Engineer: A glutamate on the type 3 secretion system pilotin of Pseudomonas aeruginosa meets both chains of this antibody Fv.

The target sequence is: QPAPMSPKVTVGGSVGGVSLQARQAQLRLRLYAVVQGRMQTIAERRYRVSGLPLRYAFDLEVDRLEGEALYLRTELSWVGVAAVQASAWQQVAAGVDERVRLVRRDCFPNCTAARPEERSGND

The starting design, our initial reference, is: VH: QVQLVQSGAEVKKPGASVKVSCKASGYTFTNGIMHWVRQAPGQGLEWMGRIHPAVGKAKYAPRLQDRVTMTRDTSTSTVYMELSSLRSEDTAVYYCARTRIGGTDFYWGQGTTVTVSS VL: DVVMTQSPLSLPVTLGQPASISCKSSQSLELEGVGNFLHWFQQRPGQSPRRLIYKASNRDSGVPDRFSGSGSGTDFTLKISRVEAEDVGVYYCMQNLRLPFTFGQGTRLEIK

Structure prediction before any mutation:
Amino acid sequence: QPAPMSPKVTVGGSVGGVSLQARQAQLRLRLYAVVQGRMQTIAERRYRVSGLPLRYAFDLEVDRLEGEALYLRTELSWVGVAAVQASAWQQVAAGVDERVRLVRRDCFPNCTAARPEERSGND
Amino acid sequence: QVQLVQSGAEVKKPGASVKVSCKASGYTFTNGIMHWVRQAPGQGLEWMGRIHPAVGKAKYAPRLQDRVTMTRDTSTSTVYMELSSLRSEDTAVYYCARTRIGGTDFYWGQGTTVTVSS
Amino acid sequence: DVVMTQSPLSLPVTLGQPASISCKSSQSLELEGVGNFLHWFQQRPGQSPRRLIYKASNRDSGVPDRFSGSGSGTDFTLKISRVEAEDVGVYYCMQNLRLPFTFGQGTRLEIK
Repeated sequence: QPAPMSPKVTVGGSVGGVSLQARQAQLRLRLYAVVQGRMQTIAERRYRVSGLPLRYAFDLEVDRLEGEALYLRTELSWVGVAAVQASAWQQVAAGVDERVRLVRRDCFPNCTAARPEERSGND
Repeated sequence: QVQLVQSGAEVKKPGASVKVSCKASGYTFTNGIMHWVRQAPGQGLEWMGRIHPAVGKAKYAPRLQDRVTMTRDTSTSTVYMELSSLRSEDTAVYYCARTRIGGTDFYWGQGTTVTVSS
Repeated sequence: DVVMTQSPLSLPVTLGQPASISCKSSQSLELEGVGNFLHWFQQRPGQSPRRLIYKASNRDSGVPDRFSGSGSGTDFTLKISRVEAEDVGVYYCMQNLRLPFTFGQGTRLEIK
């Protein structure tokens, strides 16, 4: 019997952990695989949202999954503002409802790309 | 409730082959990866390889790749490990163990004793 | 292959005393920004292995807090703060950063 075409597995769940207070935001989700000791981006999703939680999914071809572990980076930014306002980083697995809880940056909700890491004031 | 139930003990002669089964339940079979690990009497653990049941593709430890074959049957949620050209040093307990694709959460079967003796 | 070297291979311990097991890898198991792909397993006599510690320092569910893991890169340690009778068994470190996955030789913990 012929092999099925491109069997897939799903990595997915929900994103929450901050209030958007009806602002339009963009979520950028990047899925990484660890392959022979190296991190590789294997998929990306972008969502425009005005509220959370958001349901997300990656439908992945198993033939392309060579890695030993999967990791997900989730970044929230406001529409029209490049700076990341909140983010999360976590290991994920297929067949698990992977809940992402965004962690606000100290500058939330007013982060800018130019500022704040120089907190020792020191520049 | 993940369960991995392995086939029973085997006694084999040198030069023969053995095929051990591992029947999975309690999770979506194709979301898992099945590993095989063996342990000779009084010895440590040796990873033999793993199979992705969704596609039936396996990767094997280089020491064993010429003699080991892993297959699966998705209709029965069962993985098989076959080791050919058996030698006395292949006497071991053979374990299947499941992780989720992307994860590292090993769940182990009960083990299958294979004895190779002349 | 990544070689995993445990010491000691035999570890007699008096009940109630601490135990420490070293694991060294021939290559770094650390992936920057992610952590260490080093895990500890316990195998009690006559039983299948059980994961105790994952990613060097994280206790698995149901593992007593007397077990702890530490280390990074190539040097890792499993500690038991107060050995109990049920801790008898063989302890293995394992890496899963690179195929093939490899285990240390095992450390047999005995009460005496």

How do they fit together?

Analyst: That glutamate is Glu68, which forms a salt bridge with heavy chain (HC) Arg50 and touches light chain (LC) Leu99 and Phe101. HC loops also cover Val62 and Ala94, while LC loops cover Val34, Gly37 and Tyr71. Residues without HC or LC belong to the target, and numbering is sequential along each chain. All structures and outcomes here are predictions, with no measured affinities behind them.

Engineer: What does LC F101R do?

Analyst: Predicted binding is about the same. In CDR-L3, a ring resting against Glu68 gives way to a salt bridge with it, apparently an even trade.

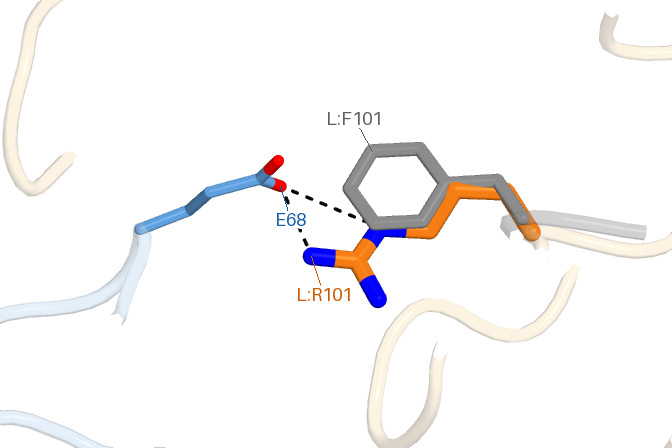
LC F101R beside target Glu68, with the old side chain gray, the new one orange and the target blue. Each close-up shows one of several predicted models, with close polar atoms joined by dashes; only those that persist from model to model count as bonds in the text.

Engineer: And HC N31D, H52Y and G102A together?

Analyst: That is a large predicted loss. HC Asp31 leaves Ala94, while HC Tyr52 keeps Val62 and reaches Leu65 and Glu66. In CDR-H3, HC Ala102 touches Ala69 and Leu70 but lacks the glycine's backbone hydrogen bonds to Leu70 and Gln91. Those bonds may matter, though no change is isolated.

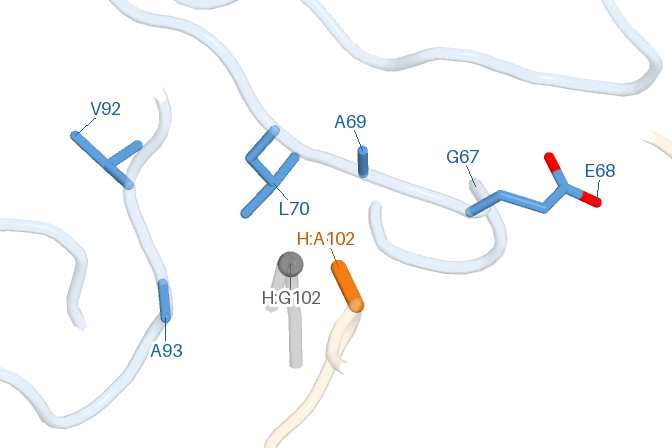
HC G102A near target Glu68, Ala69 and Leu70.

Engineer: How about HC I101W with G102V?

Analyst: This candidate is expected to be a much weaker binder. The tryptophan adds contact with Val62, and the valine meets Glu68 and Ala69, but the loop's backbone hydrogen bonds to Ala94, Leu70 and Gln91 disappear. Extra bulk probably holds the backbone away.

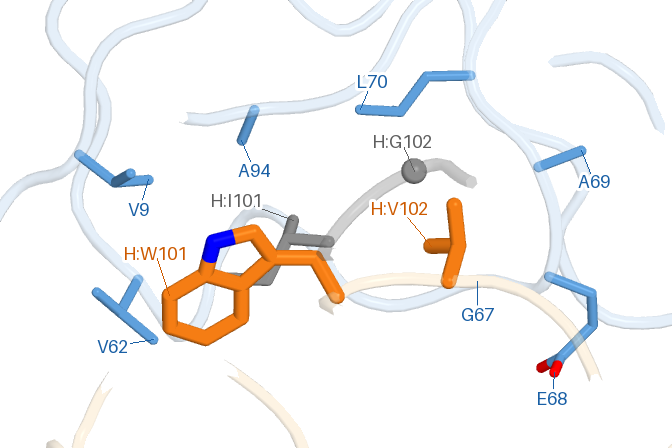
HC I101W and G102V among target Val9, Val62, Glu68, Ala69 and Ala94.

Engineer: What comes of HC N31L?

Analyst: The calculation shows no clear difference. This CDR-H1 residue moves from Ala94 to Val9, exchanging one nonpolar neighbor for another.

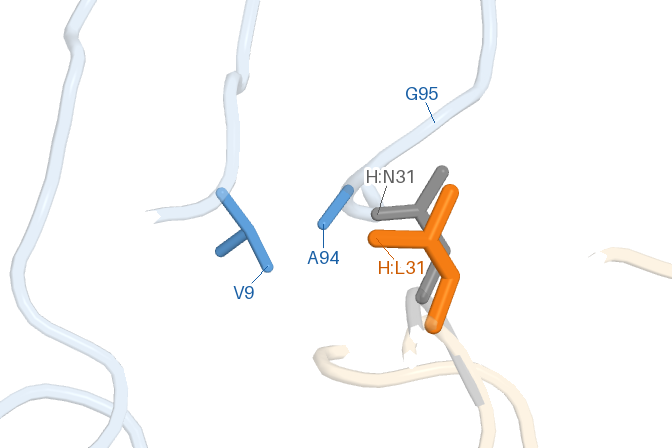
HC N31L with target Val9 and Ala94.

Engineer: Suppose we combine HC H52D, R100H and I101V.

Analyst: The combination is computed to be unfavorable. HC Asp52 still touches Val62, and HC Val101 keeps its backbone bond to Ala94. HC His100 replaces the arginine's contacts at Ala93 and Val96 with a hydrogen bond to the Ala94 backbone. Lost nonpolar contact could be responsible, as could an aspartate near an acidic target loop.

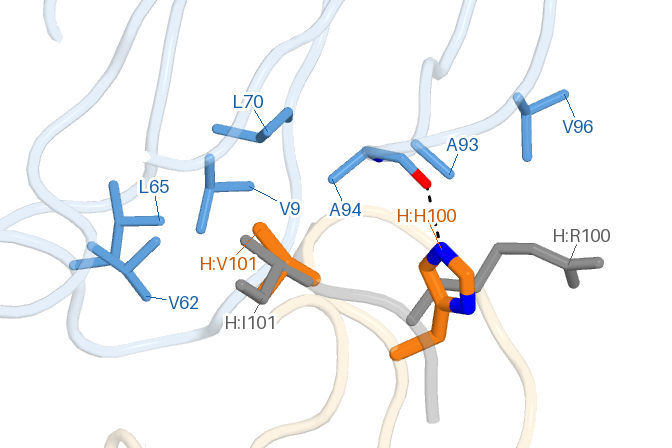
HC I101V and R100H near target Val9, Ala93, Ala94 and Val96.

Engineer: And HC R100Y alone?

Analyst: It is predicted to impair binding. Tyrosine keeps Val96 but loses Ala93, and elsewhere the salt bridge between HC Arg50 and Glu68 goes. A rigid ring may fit this small nonpolar patch poorly.

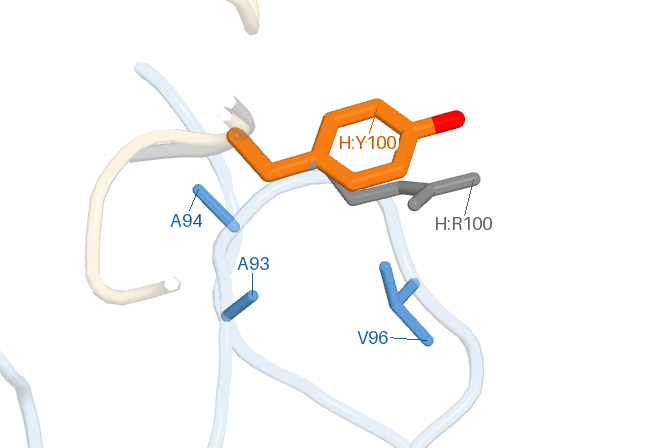
HC R100Y beside target Ala93 and Val96.

Engineer: What about LC L31N with L97Q?

Analyst: The calculation strongly disfavors them. LC Gln97 preserves the contact and backbone bond with Gly37, but LC Asn31 only grazes target Val34, where leucine sits snugly. HC Gly102 also loses its bond to Leu70. Poorer hydrophobic cover is a plausible cause, though either change could contribute.

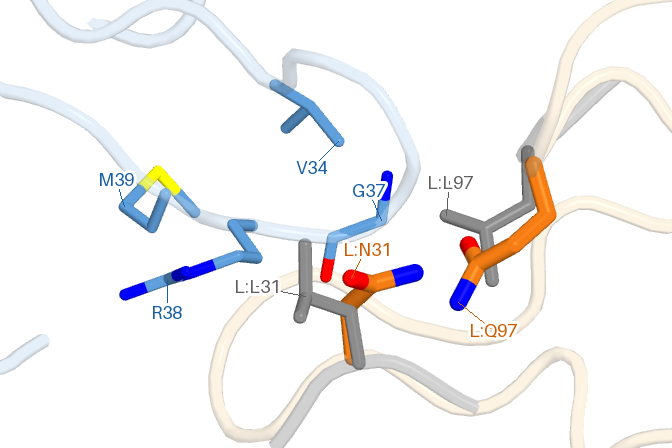
LC L97Q and L31N with target Val34, Gly37 and Met39.

Engineer: How do HC A54Q and G102W fare with LC K55M?

Analyst: They bring a large predicted loss. HC Gln54 adds Pro7 to its Val62 contact, and LC Met55 drops the hydrogen bond to Tyr71. HC Trp102 reaches widely, to Val11, Leu60 and Leu65 among others, yet forfeits the backbone bonds to Leu70 and Gln91. Broader contact seems not to repay what is lost.

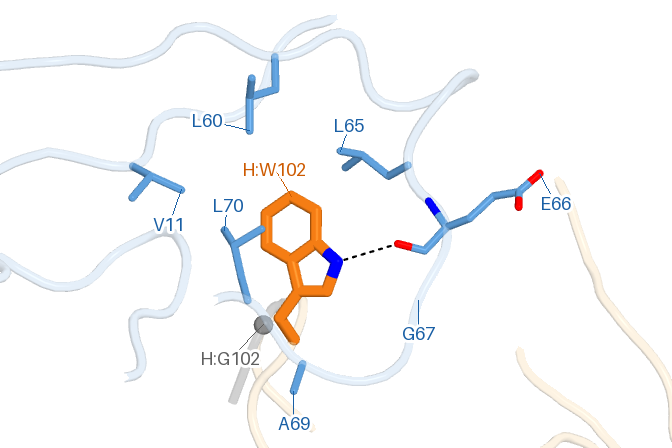
HC G102W among target Val11, Leu60, Leu65 and Leu70.

Engineer: What does LC K55F do?

Analyst: It is computed to be roughly neutral. This CDR-L2 position gives up its hydrogen bond to Tyr71 and lays a ring against Gln91, which may compensate.

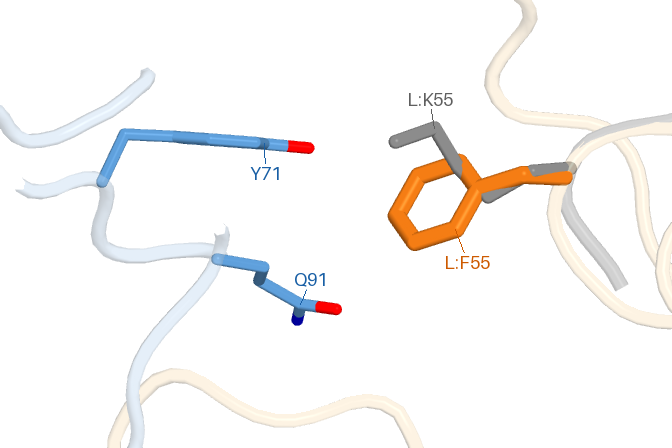
LC K55F beside target Tyr71 and Gln91.

Engineer: And HC V55I with I101V?

Analyst: This candidate is expected to be a weaker binder. HC Ile55 adds Asp63 to its contacts with Pro7 and Val62. HC Val101 retains the backbone bond to Ala94, but its side chain shifts from Val9 and Ala94 to Leu65. The shorter branch may fill that space less well, though the effects cannot be separated.

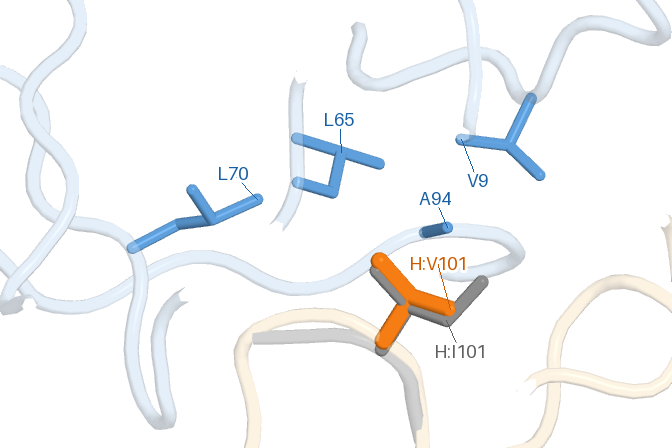
HC I101V with target Val9, Leu65 and Ala94.

Engineer: What if LC K55F comes with L97T?

Analyst: The pair is disfavored by the calculation. LC Phe55 again meets Gln91, while LC Thr97 keeps the backbone bond to Gly37 but no longer nestles against it. Since LC K55F alone is neutral, the threonine is the likely cause, at least in this pairing.

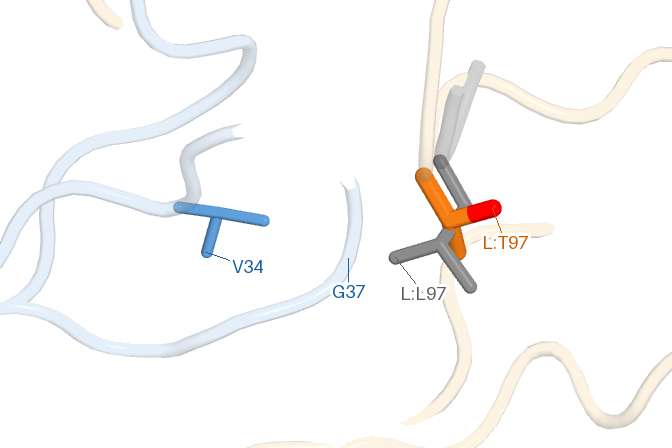
LC L97T near target Val34 and Gly37.

Engineer: How does HC V55T compare?

Analyst: It comes out level with the reference. Threonine resembles valine in shape and maintains the CDR-H2 contacts with Pro7 and Val62, so some polarity seems tolerable.

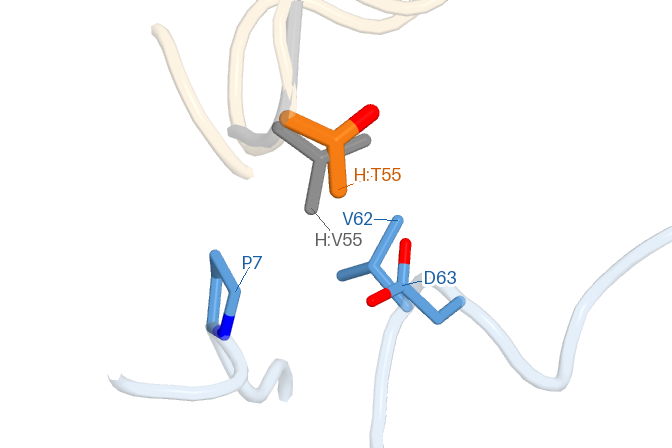
HC V55T with target Pro7, Val62 and Asp63.

Engineer: And LC N96D?

Analyst: That is a predicted loss. The asparagine only brushes Glu68, and the aspartate has no lasting target contact. HC Arg50 also loses its salt bridge with Glu68, so the added negative charge may be repelling the glutamate.

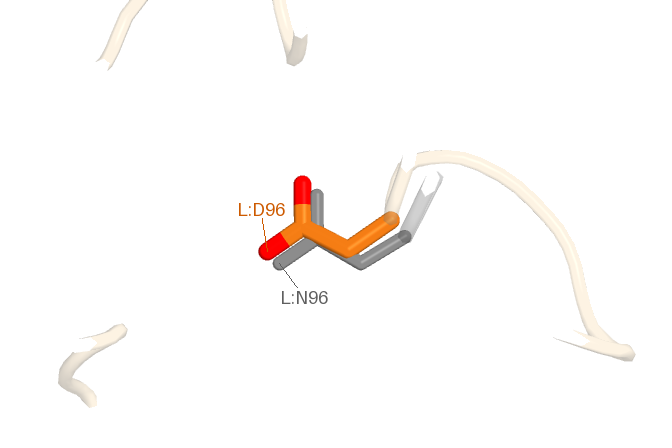
LC N96D, with no target residue close enough to be drawn.

Engineer: What happens with HC R100L?

Analyst: It is predicted to improve binding, and this candidate becomes the reference. Leucine keeps Ala93 and lets go of Val96, the reverse of tyrosine. No new contact explains the gain, but an uncharged aliphatic side chain may suit this nonpolar patch better than arginine or a ring.

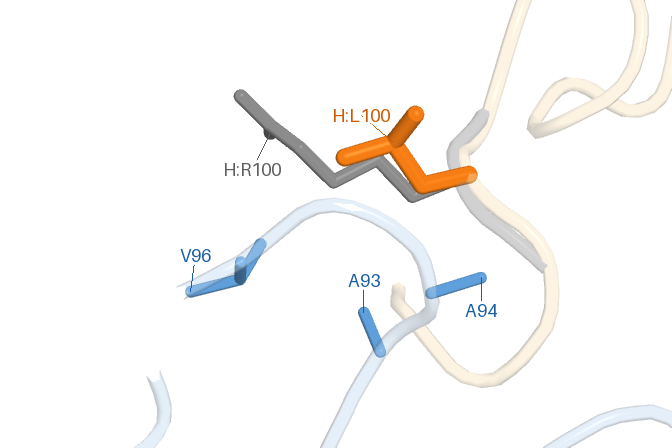
HC R100L beside target Ala93, Ala94 and Val96.

Engineer: What about adding HC V55N and LC L99I?

Analyst: They give a slight predicted gain, and both carry forward. HC Asn55 stays against Pro7 and Val62 and turns a simple contact with Asp63 into a hydrogen bond. LC Ile99 keeps its backbone bond to Gln36 but loses touch with Glu68 here. The new bond may help, though neither change is assessed alone.

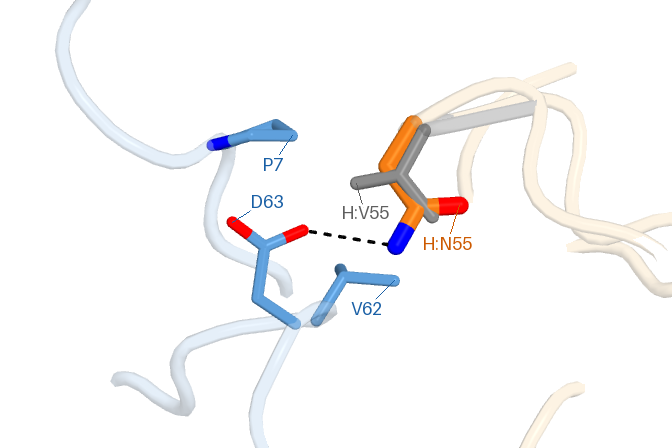
HC V55N with target Pro7, Val62 and Asp63.

Engineer: And HC H52R and T104D with LC G33E?

Analyst: This candidate is expected to be a stronger binder and takes over as the reference. HC Arg52 leaves Val62 to lie along Leu65 and hydrogen bond to the backbones of Leu65 and Gly67. LC Glu33 gains a salt bridge with Arg73 while keeping the backbone bond to Trp89. HC Asp104, like the threonine, only skims Gln91. Longer side chains reaching polar partners could explain the result, but credit belongs to the set.

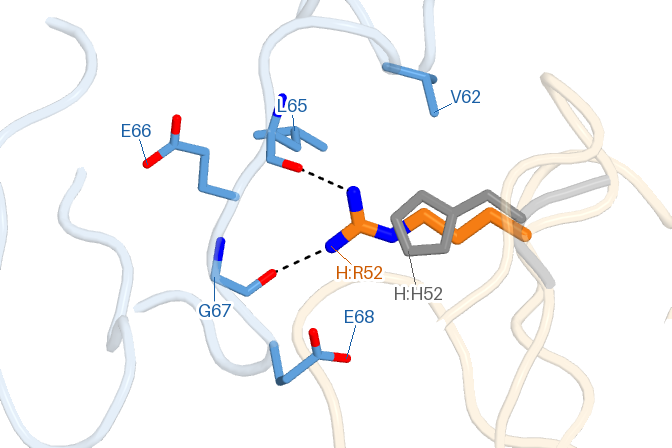
HC H52R near target Val62, Leu65 and Gly67.

Engineer: How do HC N55T and LC F101Y fare?

Analyst: Predicted binding hardly moves, so the reference stands. HC Thr55 keeps Val62 but loses Pro7 and the bond to Asp63, while LC Tyr101 adds a hydrogen bond to its Glu68 contact. These effects may cancel.

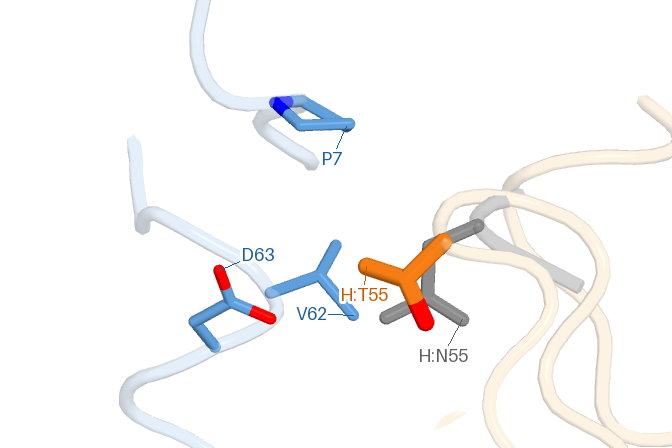
HC N55T beside target Pro7, Val62 and Asp63.

Engineer: What does LC E32N do?

Analyst: The calculation has no preference, and the change is not kept. The glutamate has no stable partner on the target, and the asparagine merely brushes Asp123, which suggests a peripheral position.

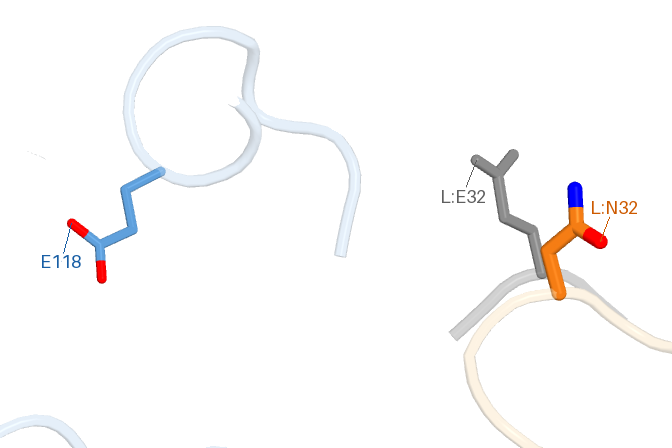
LC E32N with target Glu118.

Engineer: And LC V34I with K55Y?

Analyst: They are expected to leave binding about the same and are not kept. LC Ile34 covers Met39, Tyr71 and Trp89 as valine does. LC Tyr55 preserves the hydrogen bonds that lysine makes to Tyr71 and Gln91 in the reference, and also leans on Gln91. Both appear to do much the same job as before.

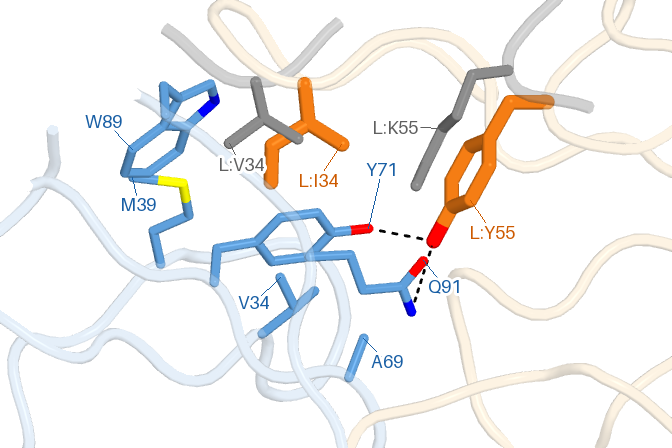
LC V34I and K55Y among target Met39, Tyr71, Trp89 and Gln91.

Engineer: Which candidate is best overall?

Analyst: The one carrying HC H52R, V55N, R100L and T104D with LC G33E and L99I. It is expected to be a much stronger binder than the start, and its interface is modelled with confidence.

Its sequence is: VH: QVQLVQSGAEVKKPGASVKVSCKASGYTFTNGIMHWVRQAPGQGLEWMGRIRPANGKAKYAPRLQDRVTMTRDTSTSTVYMELSSLRSEDTAVYYCARTLIGGDDFYWGQGTTVTVSS VL: DVVMTQSPLSLPVTLGQPASISCKSSQSLELEEVGNFLHWFQQRPGQSPRRLIYKASNRDSGVPDRFSGSGSGTDFTLKISRVEAEDVGVYYCMQNLRIPFTFGQGTRLEIK

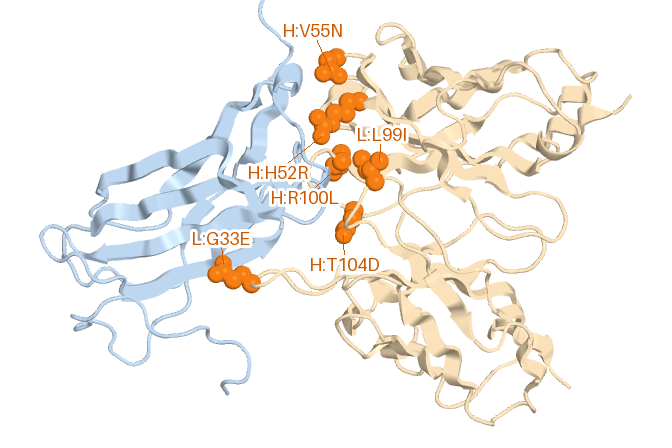
The whole final complex, with the target pale blue, the binder pale orange and side chains that differ from the start as orange spheres.

Engineer: So what does this target want from a binder?

Analyst: The predictions favor a CDR-H3 whose backbone lies close enough to bond with Leu70, Gln91 and Ala94. That means glycine at HC 102 and isoleucine at HC 101, with leucine at HC 100 against Ala93. They also favor nonpolar cover from LC Leu31, LC Val34 and LC Phe37 across target Val34, Met39, Tyr71 and Trp89, with LC Leu97 against Gly37 and the CDR-L3 backbone bonded to Gln36 and Gly37.

Around that core, the favored design supplies complementary polar groups: HC Arg50 for Glu68, HC Arg52 for the Leu65 and Gly67 backbones, HC Asn55 and HC Lys57 for Asp63, and LC Glu33 for Arg73. LC positions 32, 55 and 101 tolerate some variety.

The predictions argue against tyrosine at HC 100 and aspartate at LC 96. On the less certain evidence of combined changes, they also discourage any side chain at HC 102, resizing HC Ile101, and polar replacements for LC Leu31 or LC Leu97.